# Residue swaps in a minibinder against SsrA-binding protein

The target was the bacterial SsrA-binding protein.

Target sequence: MTEKEQRVVVSNRKARHEYAILETVEAGLVLTGTEVKSLRQGNASLLDAYAMVKNGEVWLLGMHINPYEHGSIANHDPLRTRKLLLQKKQVRKLIGRVAEKGLTLIPLSVYFSGAFAKLELALARGKKTYDKRESIRERETKRDLDRARRRKA

Starting binder sequence: QDLEFLKELKDELVAAFAEYVGVKDPEKLKELNELWEKLKAAETDEELDEVIEEMTKFFFENSDDDDDE

Predicted starting complex, target first:
Amino acid sequence: MTEKEQRVVVSNRKARHEYAILETVEAGLVLTGTEVKSLRQGNASLLDAYAMVKNGEVWLLGMHINPYEHGSIANHDPLRTRKLLLQKKQVRKLIGRVAEKGLTLIPLSVYFSGAFAKLELALARGKKTYDKRESIRERETKRDLDRARRRKA
Amino acid sequence: QDLEFLKELKDELVAAFAEYVGVKDPEKLKELNELWEKLKAAETDEELDEVIEEMTKFFFENSDDDDDE
């Protein structure tokens, strides 16, 4: 895998089931202090989250970060729209790709790199009508291999 | 509670600067020092949120291994 381990605090498991992931890009996630604390505890959801490109910038919508329970300080709006940081060439590439029909930007996970949150952003296509035939074929192949190994043993 | 929250958050942000010991680019070093001074001066939630945003941007732009891998 990689040399550096990163601590994933939120995953979007439904997205991996419902979308074909075409490519991924790392983005910075700009948070408030109360959002950082809640996110470190895993008190967030990517369930209905998506990103869009507007005026050359990438925005994350629908990510829910629970209010921070231990603070009496003004908390964040749990569903506020949040800015994503990407390099300019990545934004230009995404603008061209998102204009294609059937493609969308979906967050797959959020993790911390040191003190700061980062996000795995996927360019993805929906899997509406696909059934699971390929998964079944892979399982049958694996089973045949197991059977062959037993006979050699 | 609120004083403990601010102190804990500041400590986490201070620790992030240790990862950038030995910054070589003079312009980036200047920017890093300005962020450090802002962090030390921050006393309210709003000031800390602003510093977090600026630090997130700085470290994202300077901590990614682009293509010189």

All structures and effects described here are unverified predictions from a structural model, not measurements.

## Candidate 1

One would expect the Ile52His variant to bind more weakly than the parent sequence, here the starting binder. In the binder's third helix, Ile52 had grazed the target's Leu31, Thr32, Gly33 and Phe116. With histidine, the model could not place the binder confidently. A polar ring may have fitted this tight, partly greasy spot poorly.

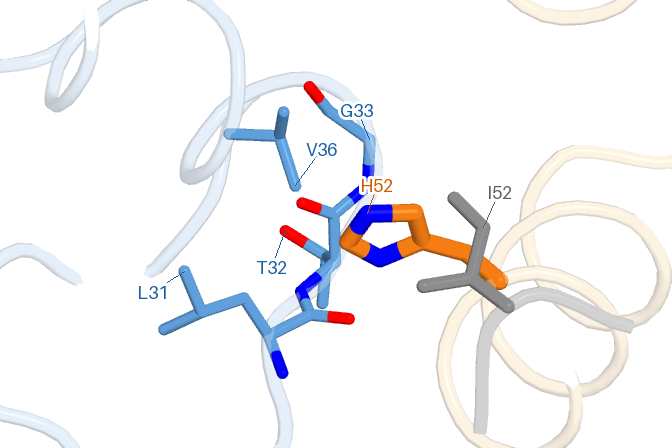
Ile52His laid onto the parent's pose near target Leu31, Thr32, Gly33 and Val36, with the old side chain gray, the new one orange and target residues blue. Here and below, any dashes link polar atoms that lie close in one sampled model; a bond that most other predictions lack is treated as absent in the text.

## Candidate 2

For Phe60Met, the computed result was much weaker binding. The binder's Phe60, in the third helix, had rested against the target's Ala27, Gly28, Leu85 and Leu86. Methionine gave no reliable pose despite being hydrophobic, suggesting that the flat ring mattered: glycine leaves room for one to lie close to a strand.

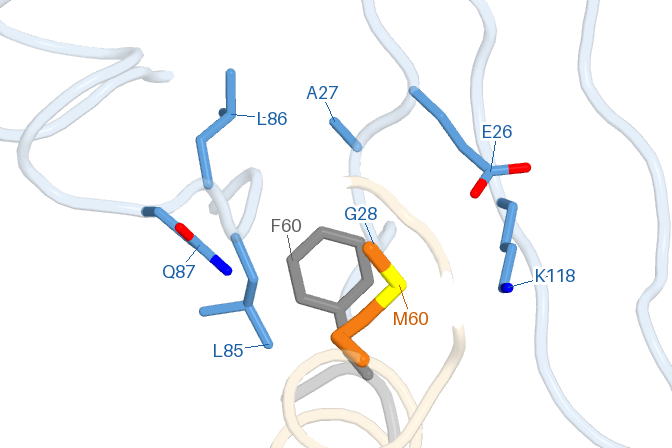
Phe60Met with target Ala27, Gly28, Leu85 and Leu86.

## Candidate 3

According to the prediction, Leu9His, Glu12Lys and Phe60Val made the binder far worse at holding the target. The binder's Leu9 and Glu12, in the first helix, had respectively touched the target's Gly33 and formed salt bridges with its Lys37 and Arg40. No trustworthy pose remained. Charge reversal could have hurt, though losing the binder's Phe60 ring might have sufficed.

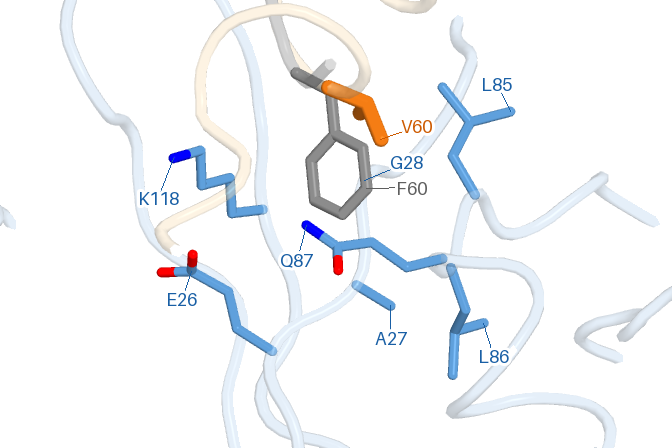
Phe60Val laid onto the parent's pose near target Gly28, Leu85 and Leu86.

## Candidate 4

Ala16Tyr with Phe59Ile was predicted to leave the binder less able to bind. Both original residues had leaned on the target's Phe116, from the first and third helices, and the variant's placement was uncertain. Crowding by tyrosine or a poor fit of branched isoleucine could have been responsible.

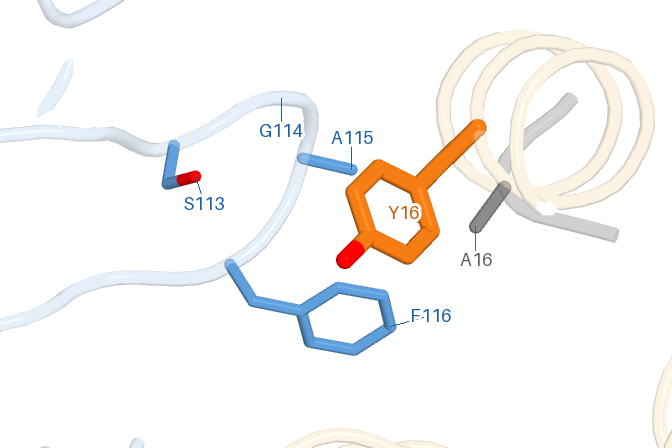
Ala16Tyr with target Ser113, Gly114, Ala115 and Phe116.

## Candidate 5

The variant with Gly22His and Phe59Trp was modelled as affinity-enhancing and became the parent sequence. Binder position 22, in a loop, made no lasting contact before or after. Tryptophan kept phenylalanine's contact with the target's Phe116 and also reached its Ser113 and Lys118, while the binder's Glu19 gained a hydrogen bond to the backbone of target Ala115. The broader ring was the likelier contributor, though it was not tested alone.

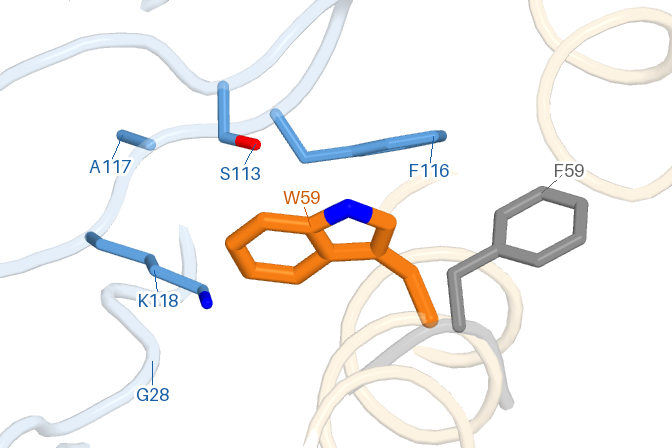
Phe59Trp with target Ser113, Phe116 and Lys118.

## Candidate 6

Consider Glu19Gln, Ile52Thr and Phe60Ser, which together were expected to worsen binding greatly. The swaps altered the binder residue bonded to the target's Ala115 and put small polar groups in place of two hydrophobic ones. The model found no dependable pose. Uncovering the target's Leu85 and Leu86 was a plausible cause, but the effects were inseparable.

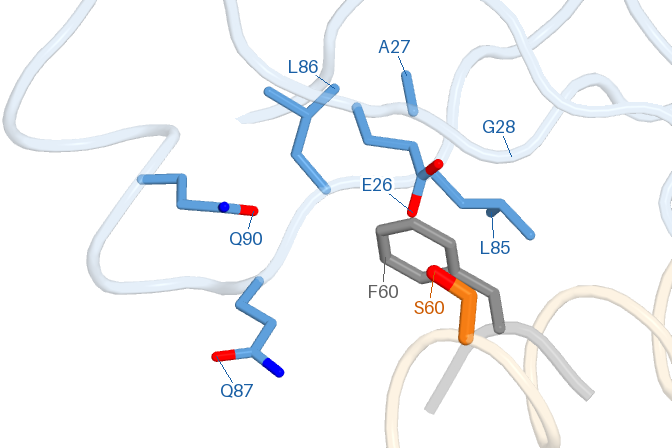
Phe60Ser laid onto the parent's pose near target Gly28, Leu85 and Leu86.

## Candidate 7

One would expect the variant with Glu12Gly, Trp59Phe and Phe60Tyr to bind far more weakly than the parent sequence. Its pose was unresolved. Glycine removed the salt bridge to the target's Lys37 and may have loosened the first helix, while the other swaps changed the rings facing the target's Phe116 and Leu85.

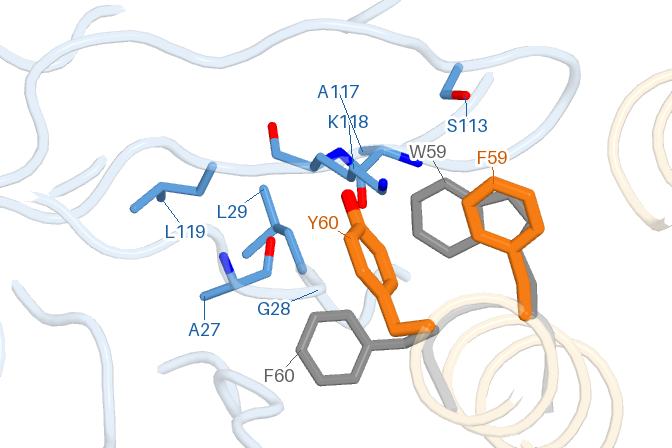
Phe60Tyr and Trp59Phe laid onto the parent's pose near target Ala27, Gly28, Ser113 and Lys118.

## Candidate 8

For Gln1Glu, Leu3Pro and Trp59Gln, computed binding was essentially unaltered, and the parent sequence stayed. The binder's first residue only brushed the target, and its third had no stable contact. Glutamine lost tryptophan's contact with the target's Lys118, but still touched its Phe116 and hydrogen-bonded to its Ser113 backbone. That bond may have compensated for the missing ring.

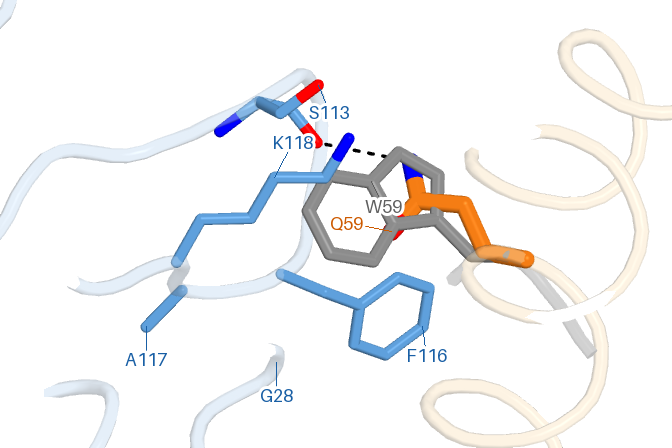
Trp59Gln with target Ser113, Phe116 and Lys118.

## Candidate 9

According to the prediction, Phe5Leu made the binder worse at holding the target. From the first helix, the binder's Phe5 had nestled among the target's Thr34, Lys37, Tyr68, His70 and Ile73. Of these, leucine retained only Tyr68. The pocket apparently needed the reach and flat surface of an aromatic ring.

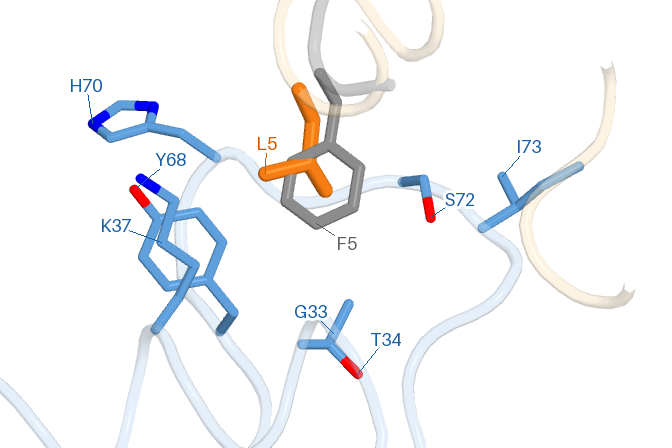
Phe5Leu with target Thr34, Lys37, Tyr68, His70 and Ile73.

## Candidate 10

Glu19Thr with Asp64Tyr was predicted to leave the binder less able to bind. Threonine, probably too short, lost glutamate's contact with the target's Gly114 and its bond to the Ala115 backbone. In the binder's tail, tyrosine removed a negative charge near the target's Glu26, but exchanged a hydrogen bond to target Gln87 for simple packing. Either lost bond could have mattered.

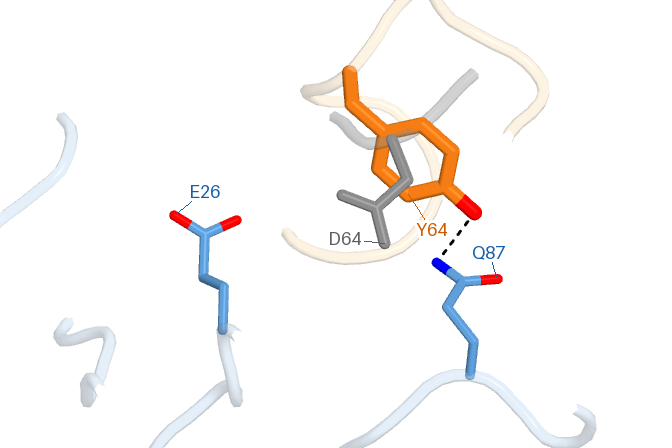
Asp64Tyr with target Glu26 and Gln87.

## Candidate 11

Lys57Ile was modelled as affinity-enhancing, and this candidate became the parent sequence. In the third helix, the binder's Lys57 had lain against the target's Leu85 with its positive charge close to the target's Lys83. Isoleucine kept the leucine contact without the charge. Relieved repulsion and a better hydrophobic match probably explained the gain.

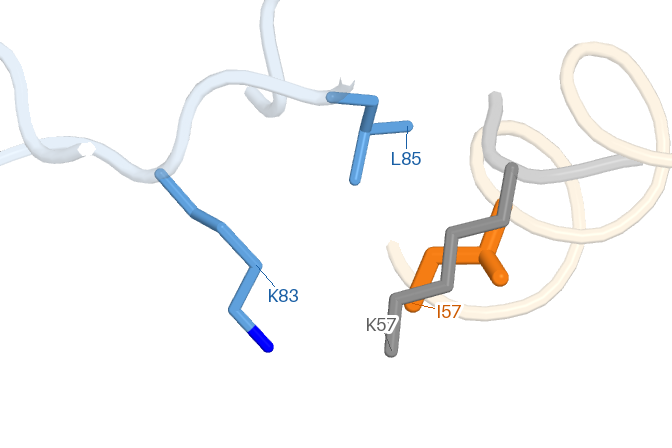
Lys57Ile with target Lys83 and Leu85.

## Candidate 12

Consider Glu8Ser, Leu9Phe and Ile52Ala, which were expected to worsen binding. Serine hydrogen-bonded to the target's Lys37, which glutamate had only skimmed, and phenylalanine sat on target Gly33 as leucine had. Alanine lost isoleucine's light contact with the target's Leu31, Thr32 and Gly33, and the binder's Phe5 left target His70. A gap at binder position 52 was one possible explanation.

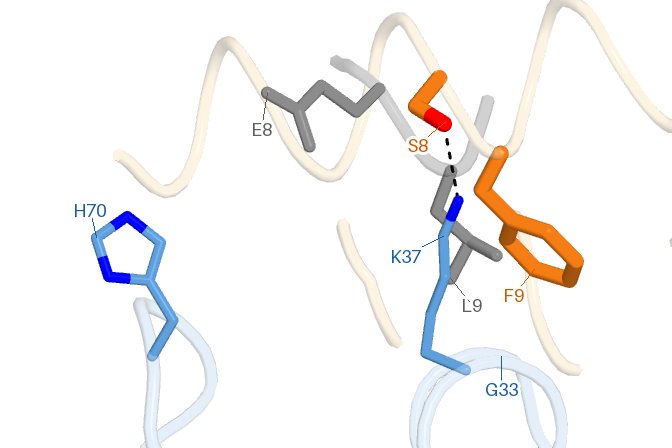
Leu9Phe and Glu8Ser with target Gly33, Lys37 and His70.

## Candidate 13

One would expect the variant with Phe5Met, Ile52Ser and Ile57Asn to bind much more weakly than the parent sequence. The swaps removed the ring beside the target's Tyr68 and placed polar groups opposite its Leu31 and Leu85. No convincing pose emerged, perhaps because hydrophobic packing suffered at several sites at once.

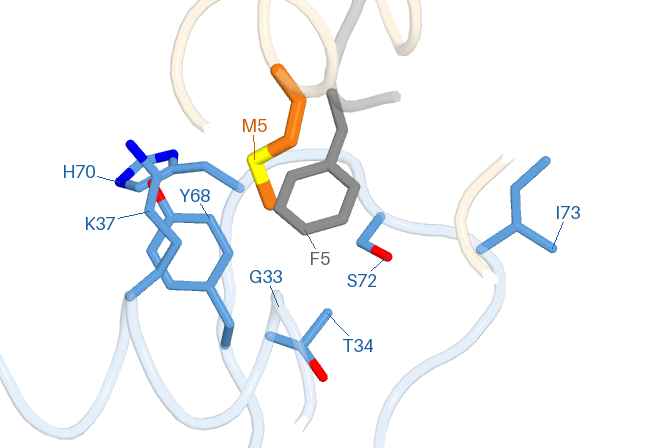
Phe5Met with target Thr34, Lys37, Tyr68, His70 and Ile73.

## Candidate 14

For Asp2Thr with Phe5Ser, the computed result was far weaker binding. Near the binder's N-terminus, threonine lost aspartate's hydrogen bond to the target's His70 and its contact with Ile73. Serine touched only Tyr68 in the target pocket that phenylalanine had filled. The binder's Glu12 salt bridge and Glu19 hydrogen bond also vanished, suggesting that the first helix had lost its anchor.

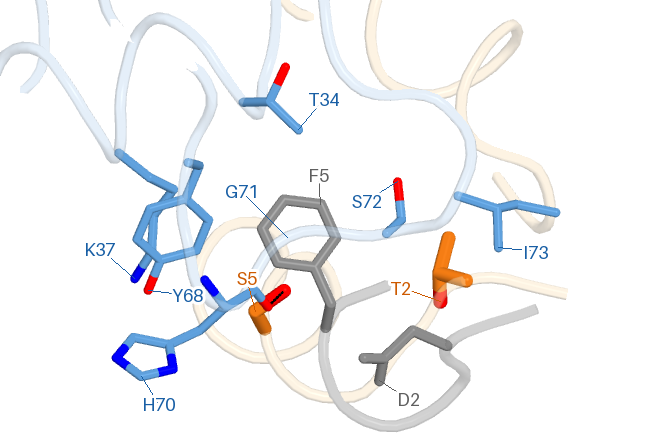
Phe5Ser and Asp2Thr with target Tyr68, His70 and Ile73.

## Candidate 15

According to the prediction, Leu6Ile, Asp45Tyr and Asp64Ser made the binder better at holding the target, and all were carried into the new parent sequence. Binder positions 6 and 64 had no persistent contact before or after. In the third helix, Asp45 had scarcely reached the target's Ala74, whereas tyrosine covered both Ile73 and Ala74. Burying this hydrophobic loop surface was the likeliest reason, although no candidate isolated it.

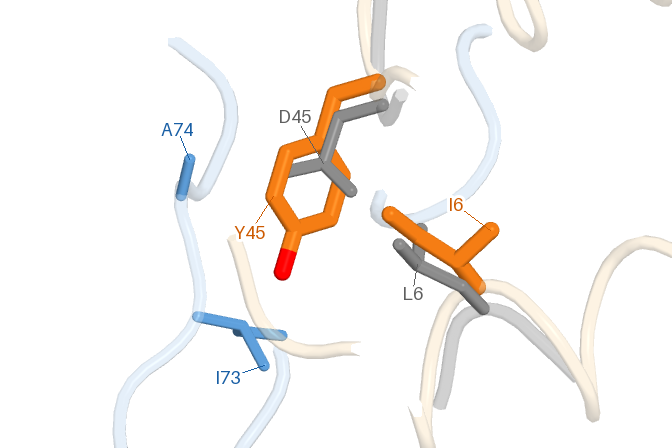
Asp45Tyr and Leu6Ile with target Ile73 and Ala74.

## Candidate 16

Ile52Tyr with Phe60Ser was predicted to leave the binder far less able to bind. Tyrosine reached further than isoleucine, pressing on the target's Leu31, Val36 and Phe116 and hydrogen-bonding to its Ala115 backbone. Serine kept target Leu85 but lost Gly28 and Leu86, and the binder's Phe5 slipped from target His70 and Ile73. The new contacts apparently could not offset the missing ring, and tyrosine's bulk may itself have been disruptive.

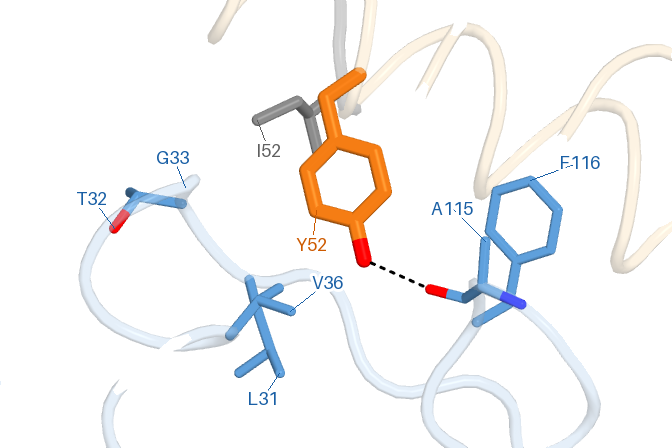
Ile52Tyr with target Leu31, Val36, Ala115 and Phe116.

## Candidate 17

The variant with Tyr45Phe, Glu53Tyr and Trp59Gln was modelled as strongly affinity-lowering. Phenylalanine lost the target's Ile73, and tyrosine at binder position 53 replaced a salt bridge to target Lys83 with a hydrogen bond. Glutamine bonded to the backbone of target Ser113 and Ala115, while the pose shifted and the binder's Glu19 lost its hold. Since Trp59Gln had been tolerated in candidate 8, the other swaps or the combination were more likely responsible.

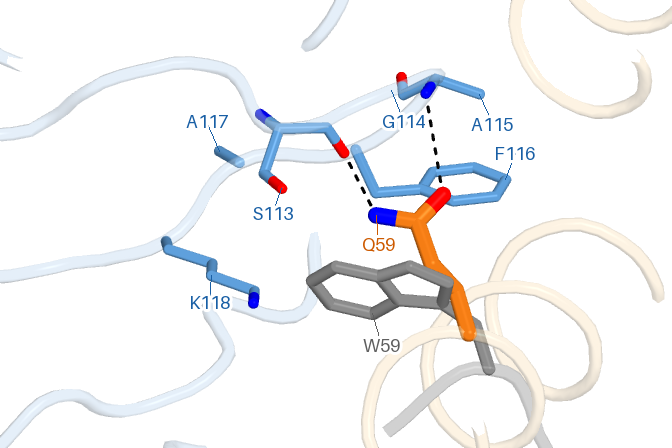
Trp59Gln with target Ser113, Ala115, Phe116 and Lys118.

## Candidate 18

Consider Glu19Gln and Glu53Met, which were expected to leave binding about the same, so neither was kept. Glutamine preserved the hydrogen bond to the target's Ala115 backbone and added one to Ser113. Methionine still lay on the target's Val30 but gave up the salt bridge to its Lys83. The changes may have cancelled, or neither may have mattered much.

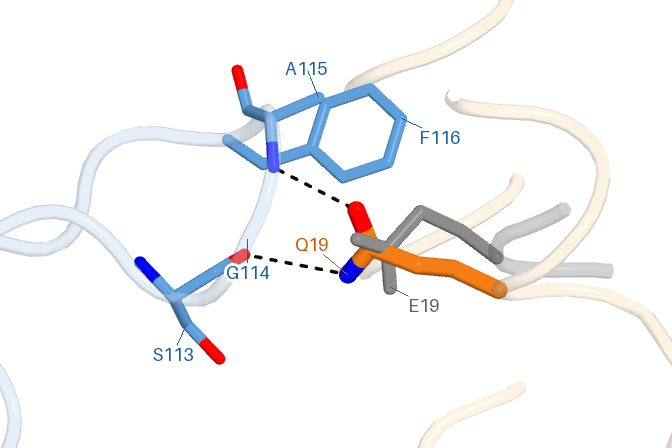
Glu19Gln with target Ser113, Gly114, Ala115 and Phe116.

## Candidate 19

One would expect the variant with Trp59Phe and Phe60Tyr to bind more weakly than the parent sequence. Tyrosine kept the old ring's contacts and added hydrogen bonds to the backbone of the target's Glu26 and Leu85. Phenylalanine at binder position 59 lost target Lys118, and the binder's Glu19 let go of target Ala115 and Phe116. Those losses may have outweighed the new bonds, or burying the hydroxyl may have carried its own cost.

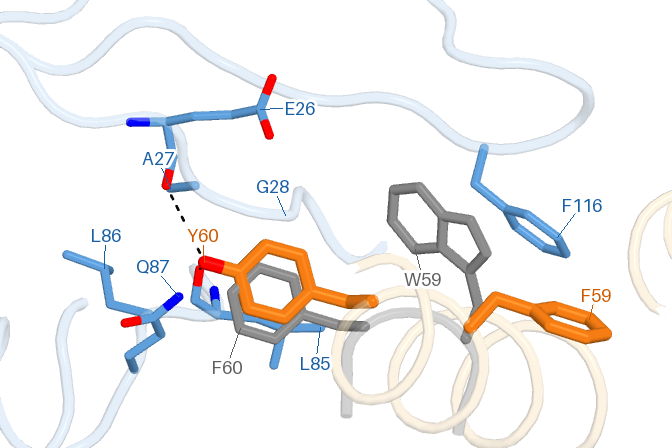
Phe60Tyr and Trp59Phe with target Glu26, Leu85, Leu86 and Phe116.

## What the predictions favored

Candidate 15 was the best overall, with a confidently modelled interface and much stronger predicted binding than the start. It carried Leu6Ile, Gly22His, Asp45Tyr, Lys57Ile, Phe59Trp and Asp64Ser.

Final binder sequence: QDLEFIKELKDELVAAFAEYVHVKDPEKLKELNELWEKLKAAETYEELDEVIEEMTIFWFENSSDDDDE

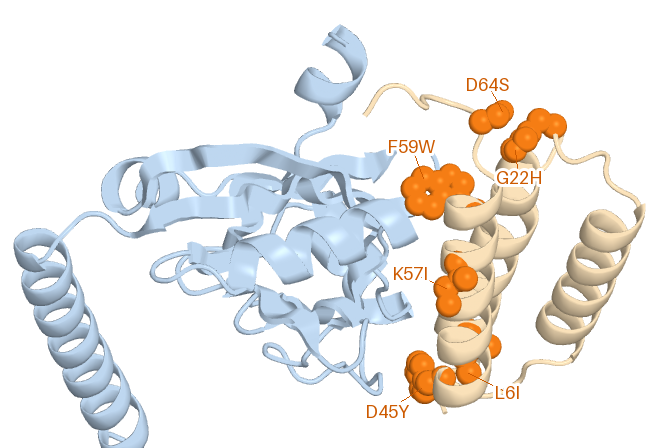
The final complex, with the target pale blue, the binder pale orange and side chains that differ from the start as orange spheres.

The predictions favored two phenylalanine anchors on the binder: Phe5 in the target's pocket around Tyr68, and Phe60 against the target's Gly28, Leu85 and Leu86. Between them, they favored isoleucine at binder position 52, and uncharged, hydrophobic isoleucine at 57 beside the target's Lys83 and Leu85. With less certainty, they favored tyrosine at binder position 45 over the target's Ile73 and Ala74, and tryptophan at 59 on its Phe116, where glutamine could sometimes substitute.

Among the binder's polar contacts, the best design kept Glu12 paired with the target's Lys37, Asp49 bonded to its Gly33 backbone, and Glu19 bonded to its Ala115 backbone, which glutamine could also reach. The predictions argued against replacing either anchor ring, putting positive charge beside the target's Lys83, or giving up established packing for extra hydrogen bonds.